Side-chain requirements of a minibinder against a rhodanese-like protein

The binder covers a patch of helices and loops, edged by a short stretch of strand, on a rhodanese-like domain-containing protein from Pseudomonadota. This surface mixes exposed aromatic and aliphatic side chains with charges of both signs. All structures and changes in binding described here are computational predictions, and none has been observed experimentally.

Target sequence: MNKLIITALTTLLAIGTSAAQAETDNLQMWDKMNEVTVQLEDGPFTITRVKTPPALIKGYLQPMVPAEGVTPVGEIELIQAIGQKDSLIVDMRMKDHVIQLGTIPGSINIPYTEVAMHMDQFGCAKKGEGWDCANATTKVYAFCNSSTCPQSPSGIRAMIREGYPANLIYYYRGGYQEWTIHGLTTVEGEL

Starting binder sequence: MRRLRFANAEKRRAFRLKAHVTFDLYEHGYIDEDELWDLLRKYARMEGVKGVKSARDVEDFIRQ

Structure prediction before any mutation:
């Protein structure tokens, strides 16, 4: 009796592991991570992120943390960063959308496709075809339109690929749409 | 392996960076294979890149 139980458990475990990873439609919470197990008083509990109506349309819900070490922030943290000498607020939307729709006060527009060309604006030094970011200390607060906008997540990953410390990068996940939903002040886009 | 040709180092760098971002979008499922190729062609034209015949040529370039 004990041998049959052990054999069946081993077979189910292997099949279940492969099938679960291959078949899940769950969204990512972190880049490449779509579930988290937390410890409750009753034992372990798994939190997942299921698809919702925004995820069923183009403009997919982004990972809540776009890369390891990046800090997601809300409106209050972003407001507190505006105008600080140690911080830059980066609107990673395309220029025509910023001109058309406006932006967050104190932000600079560096489109996500171009951010890796401008790492000197964050304190990196040119080094051949790349960058030396070893002495960079600037906190970078990056946003785009919303949690369904891939632009700032992709721009953040590009910054990290160029050597920017992930722990200096802050992700305003709600973006310009959330800013305006809360009725916060906007300004006209420039440059 | 196919060699891409560039007018100068600055154009090579610009194309490499745009290609990396474009493949990041594709790998995360935000664009499909047709959108990937359309964007890579667009960026190749913008930067004057020669020898781009497929998305695979660009993938090979950025993974060097």
């Amino acid at each position: 009796m004990n041998k049959l139980i052990i054999t069946a458990l081993t077979t189910l475990l292997a099949i279940g592991t492969s099938a679960a990873q291959a078949e899940t439609d769950n969204l990512q919470m972190w880049d490449k991570m779509n579930e988290v197990t937390v410890q409750l008083e009753d034992g372990p509990f798994t939190i997942t992120r299921v698809k919702t109506p925004p995820a069923l349309i183009k403009g997919y819900l982004q990972p809540m943390v776009p890369a390891e070490g990046v800090t997601p922030v809300g409106e209050i943290e972003l407001i507190q960063a505006i105008g600080q000498k140690d911080s830059l607020i980066v609107d990673m939307r395309m220029k025509d959308h910023v001109i058309q729709l406006g932006t967050i006060p104190g932000s600079i527009n560096i489109p996500y496709t171009e951010v890796a060309m401008h790492m000197d604006q964050f304190g990196c030094a040119k080094k051949g075809e790349g960058w030396d970011c070893a002495n960079a200390t600037t906190k970078v607060y990056a946003f785009c339109n919303s949690s369904t906008c891939p632009q700032s997540p992709s721009g953040i990953r590009a910054m990290i690929r160029e050597g920017y410390p992930a722990n200096l990068i802050y992700y305003y996940r709600g973006g310009y749409q959330e800013w305006t939903i809360h009725g916060l002040t906007t300004v006209e886009g420039e440059l | 392996m196919r060699r891409l040709r560039f007018a100068n180092a600055e154009k090579r760098r610009a194309f490499r960076l745009k290609a990396h971002v474009t493949f990041d979008l594709y790998e995360h499922g935000y664009i499909d294979e047709d959108e990937l190729w359309d964007l890579l062609r667009k960026y190749a034209r913008m930067e004057g890149v020669k020898g781009v015949k497929s998305a695979r040529d660009v993938e090979d370039f950025i993974r060097q």

The 64-residue binder meets the target mainly through its first helix. At one end, binder R12, R13 and R16 face target E129, W131 and E162. In the middle, binder L17 and V21 lie against target A116, M117 and Y112, while H20 and D24 face target R161 and R157. Beyond them, binder L25 and the loop residue Y30 rest on target P150. Each variant is made from, and compared with, the best design so far, called the template.

With H20->Y + D24->N, both in the first helix, predicted affinity falls. In the template, H20 lies against target R161, and D24 forms a hydrogen bond with target S154 and a salt bridge with R157. The model cannot place the variant reliably, so its contacts are unknown, and this comparison alone cannot divide the loss between the mutations.

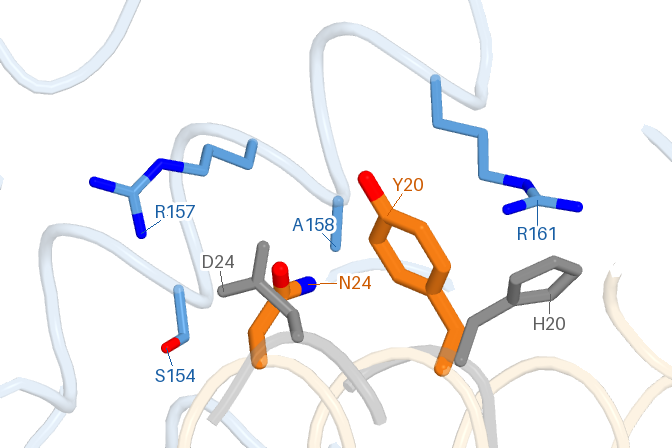
H20->Y + D24->N near target S154, R157, A158 and R161, with old side chains in gray, new ones in orange and target residues in blue. These views use one predicted model apiece and draw its polar contacts as dashes; some don't hold up in repeat predictions, and the text doesn't count them.

G48->R leaves the modelled interaction essentially unchanged. This binder loop position makes no lasting contact with the target as either glycine or arginine, so the added charge has no evident partner. The template is retained.

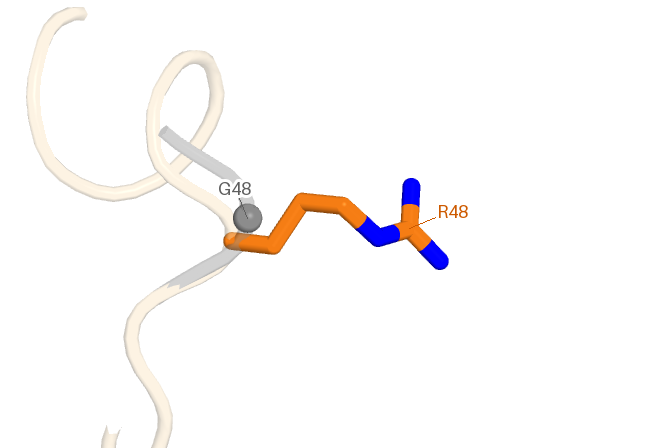
G48->R, with no target residue near enough to be drawn.

The variant carrying D24->N alone is less likely to bind, by the model, and again has no dependable placement. Asparagine is close to aspartate in size and can still form hydrogen bonds, but it is neutral. The loss therefore suggests that binder position 24 needs a negative charge to pair with target R157.

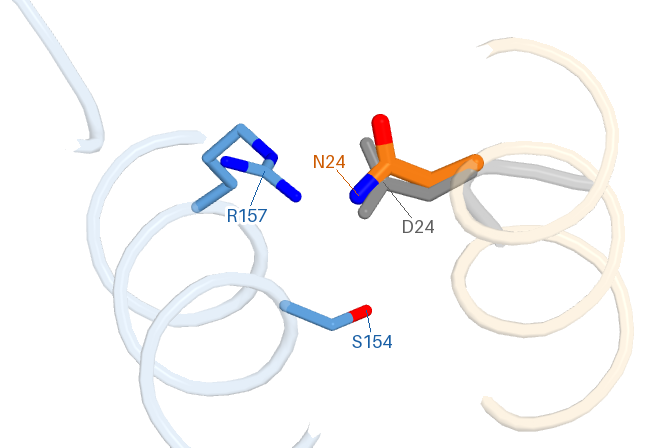
D24->N laid onto the template's pose, beside target S154 and R157.

L17->V raises predicted affinity sharply. Valine sits in the first helix against target A116 and M117, just as leucine did. Elsewhere, binder R13 loses its contact with target W131, and D24 lies less closely against R157. These contacts do not explain the gain, although a shorter hydrophobic side chain may let the helix settle more comfortably on the target. This variant becomes the template.

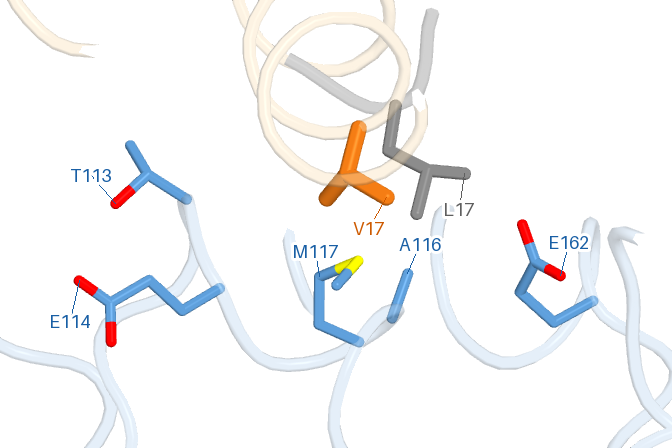
L17->V among target T113, E114, A116, M117 and E162.

When the same position undergoes V17->Y, the modelled interaction gets weaker. Tyrosine keeps the contacts with target A116 and M117, reaches E162 and forms a hydrogen bond with the backbone of E129, while binder R13 loses its own bond to that backbone. Taken together, leucine, valine and tyrosine suggest a site that suits a compact side chain, where extra reach comes at a neighbour's expense. Valine stays.

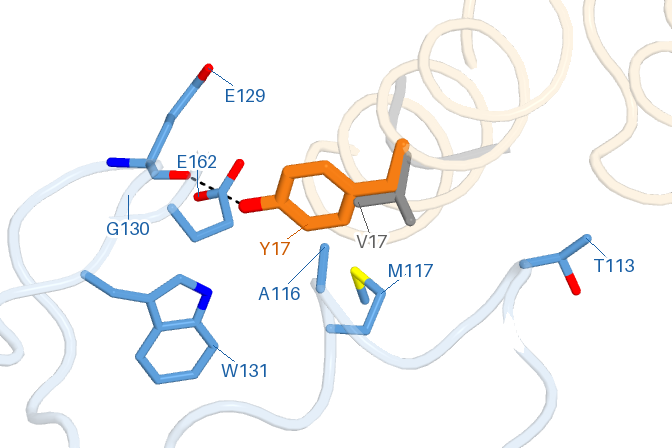
V17->Y with target T113, A116, M117, E129, G130, W131 and E162.

For E10->P, the predicted effect is negative. The glutamate, early in the first helix, only grazes target M117, and proline makes no persistent contact, although binder R13 regains target W131. So small a change at the interface hardly accounts for the result. Proline lacks a backbone amide hydrogen and restricts the chain, so it may disturb the helix that presents the contacting residues.

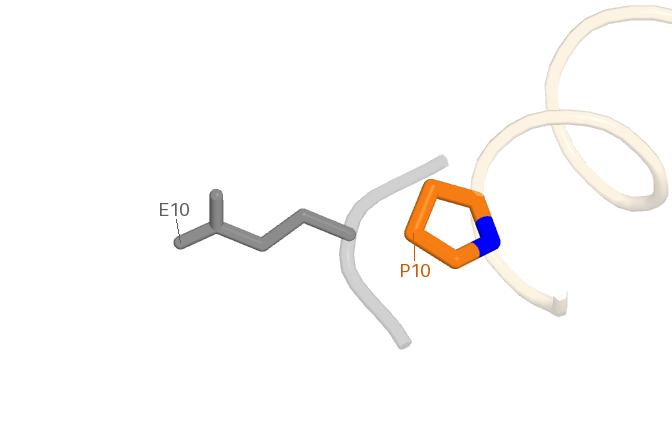
E10->P, with no target residue within drawing range.

A14->M lowers predicted affinity. One turn further along the helix, alanine just brushes target M117, whereas methionine lies fully against it. The added contact does not explain a loss, but a long, flexible side chain may crowd this spot or cost more to immobilize than it returns.

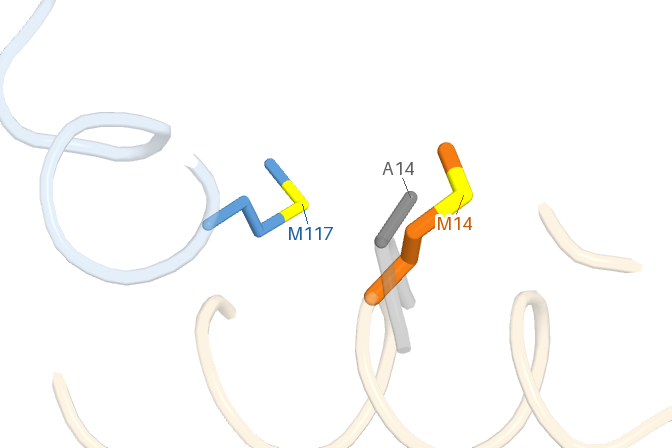
A14->M next to target M117.

K18->Y also weakens the modelled interaction. The lysine, on the flank of the first helix, makes marginal contact with target T113 and E114. Tyrosine rests on T113, and binder A14 closes on target M117. Removing a positive charge near the acidic E114 might outweigh this packing, though the lysine shows no salt bridge there. The template still differs from the start only by L17->V.

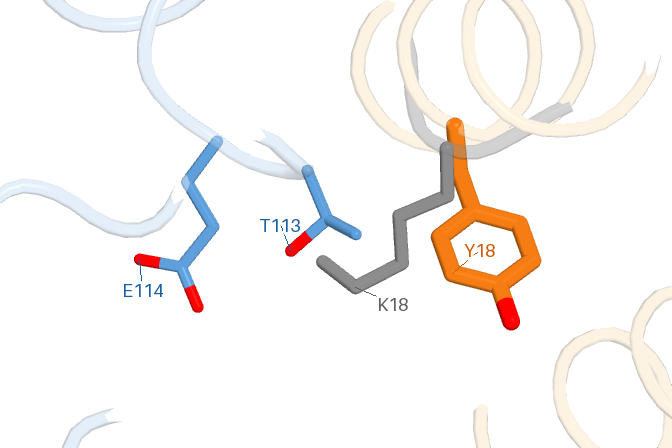
K18->Y beside target T113 and E114.

With R13->L + D32->S, the modelled interaction gets stronger. In the first helix, R13 lay against target M117 and formed a hydrogen bond with the backbone of E129; leucine gives up both and settles on W131. Binder A14 gains contact with target M117 and V17 with E162, while H28 loses contact with R157. Binder position 32, in a loop, has no stable contact before or after. Leucine against a tryptophan ring is a plausible source of the gain, but the mutations are not tested separately. Both enter the template.

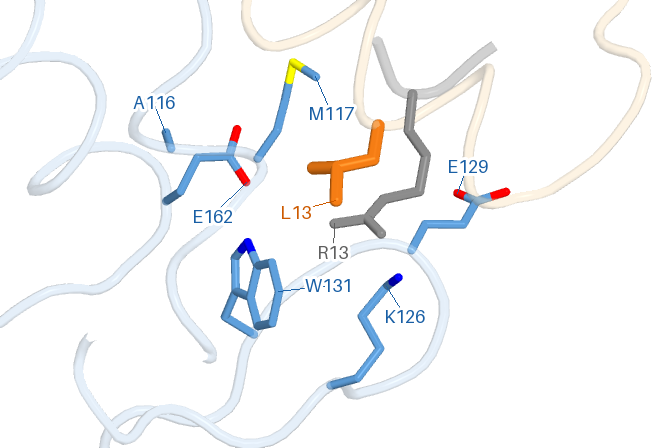
R13->L among target A116, M117, K126, E129, W131 and E162.

On this template, D24->N causes a steep fall in predicted affinity. The aspartate still pairs with target R157, and both touches and hydrogen-bonds to S154, whereas the asparagine variant has no reliable bound arrangement. The gains made elsewhere on the helix do not appear to replace this charge pair, and aspartate is kept.

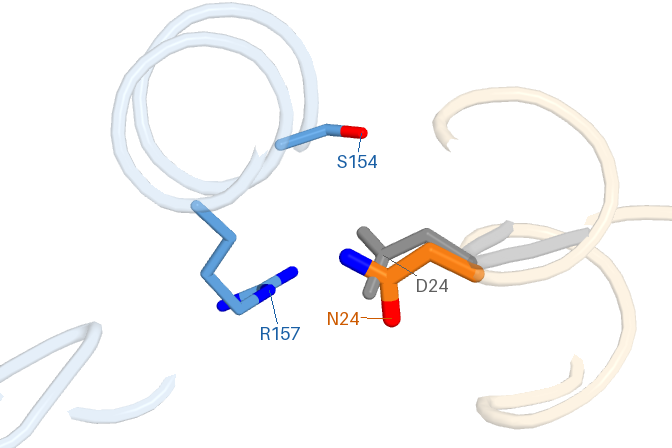
D24->N superimposed on the template's pose, with target S154 and R157.

H20->F makes the binder more likely to bind, by the model. Histidine lay against target R161 and formed a hydrogen bond with it. Phenylalanine cannot make that bond, but spreads across R157, A158 and R161. Arginine offers a hydrocarbon stem and a flat head group, so two arginines and an alanine can plausibly seat a nonpolar ring. The gain comes even though binder R16 now approaches the like-charged target R161. It also suggests that an aromatic ring was not in itself the problem in H20->Y + D24->N, although tyrosine alone is untested. F20 joins the template.

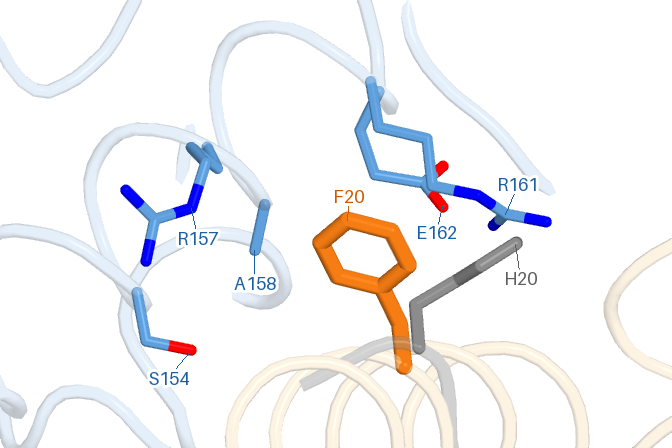
H20->F with target S154, R157, A158, R161 and E162.

The predicted effect of R12->Y + K18->N is strongly negative. Tyrosine still lies against target E129 but cannot keep the arginine's salt bridge. Asparagine only skims target T113 and M117, where the lysine had by now come to rest on T113. Binder V21 also loses T113, and R16 gains contact with target R161. Both mutations remove positive charge from the first helix near target glutamates, which may explain the loss, but their shares cannot be separated.

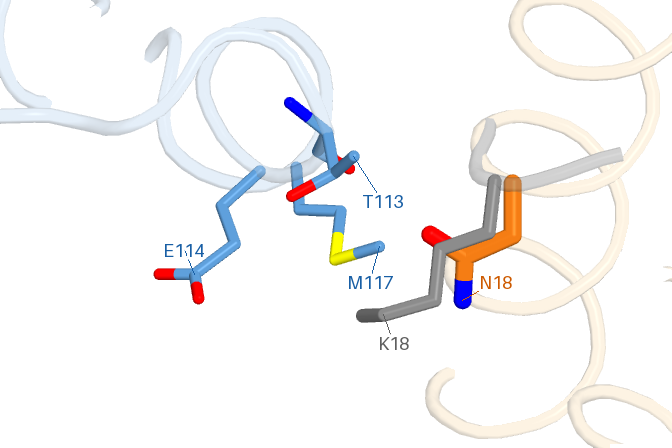
K18->N near target T113, E114 and M117.

After L13->E + Q64->G, the modelled interaction is much weaker, and the binder cannot be positioned with any certainty. In the template, L13 covers target W131, while the terminal Q64 has no regular contact. Glutamate would put a negative charge against that ring and near target E129 and E162. This makes position 13 the likelier cause, though it is not isolated.

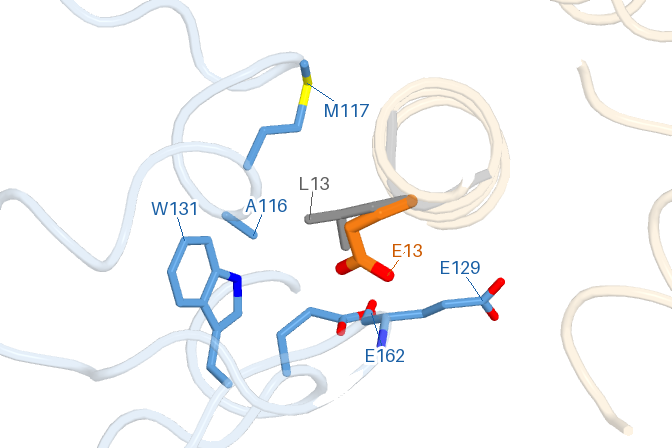
L13->E laid onto the template's pose, among target A116, M117, E129, W131 and E162.

Predicted affinity drops sharply with V21->A. Valine lies in the middle of the binding helix against target Y112 and T113, and with alanine the model finds no trustworthy arrangement of the complex. Removing two methyl groups probably leaves a gap at the centre of the interface.

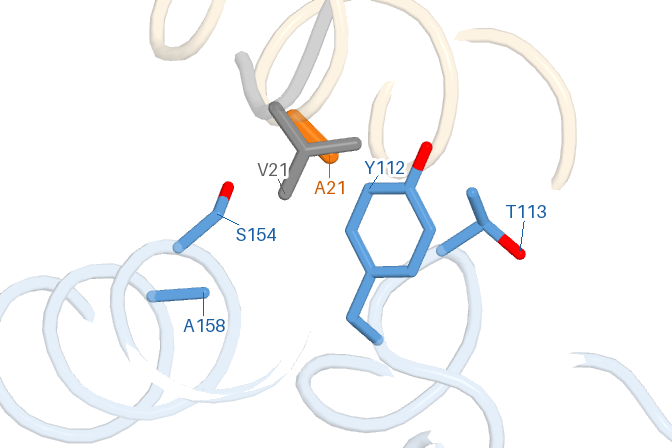
V21->A with target Y112, T113, S154 and A158.

The variant with Y30->S is less likely to bind, by the model. From the loop after the first helix, tyrosine lies across target Y60, Q62 and P150 and forms a hydrogen bond with Q62. Serine retains only P150. The backbone of binder V21 gains a hydrogen bond to target S154, and H28 returns to R157, but these apparently do not make up for the ring's broad coverage. Tyrosine is retained.

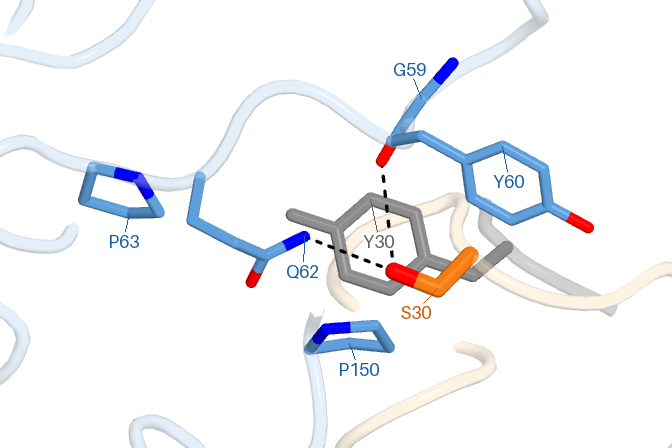
Y30->S beside target G59, Y60, Q62, P63 and P150.

The best design overall carries R13->L + L17->V + H20->F + D32->S. Its predicted affinity is far higher than that of the starting binder, and its interface is modelled with confidence.

Final binder sequence: MRRLRFANAEKRLAFRVKAFVTFDLYEHGYISEDELWDLLRKYARMEGVKGVKSARDVEDFIRQ

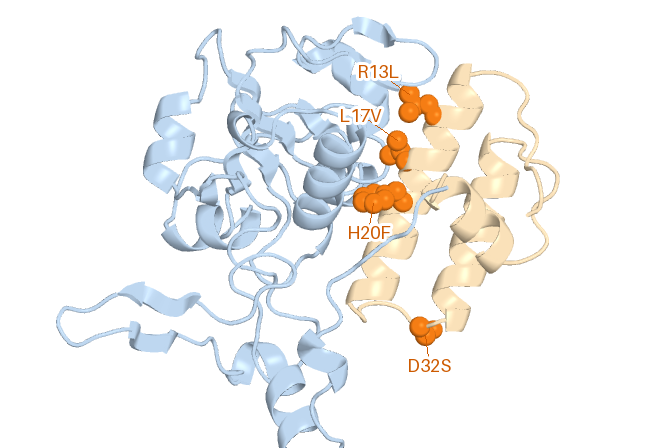
The whole final complex, with the target in pale blue, the binder in pale orange and the side chains that differ from the start as orange spheres.

For this target, the predictions favor a helix with closely fitted hydrophobic side chains and specific charge partners. Valine suits binder position 17, over target A116 and M117, and position 21, over Y112 and T113. Phenylalanine at 20 covers target R157, A158 and R161, and aspartate at 24 pairs with R157 and S154. Tyrosine at 30 extends the interface over target Y60, Q62 and P150. Leucine at 13 against target W131 and arginine at 12 against E129 also appear favorable, although that evidence comes from paired mutations. Binder R16, paired with target E162, and L25, on Y112 and P150, belong to the interface but are never varied.

The predictions argue against neutralizing D24, shrinking V21 or Y30, placing proline at 10, and adding bulk at 14, 17 or 18. More tentatively, they disfavor an acid at 13 and the joint loss of positive charge at 12 and 18. On this surface, additional contact alone is not expected to strengthen binding unless the side chain's size and charge suit its site.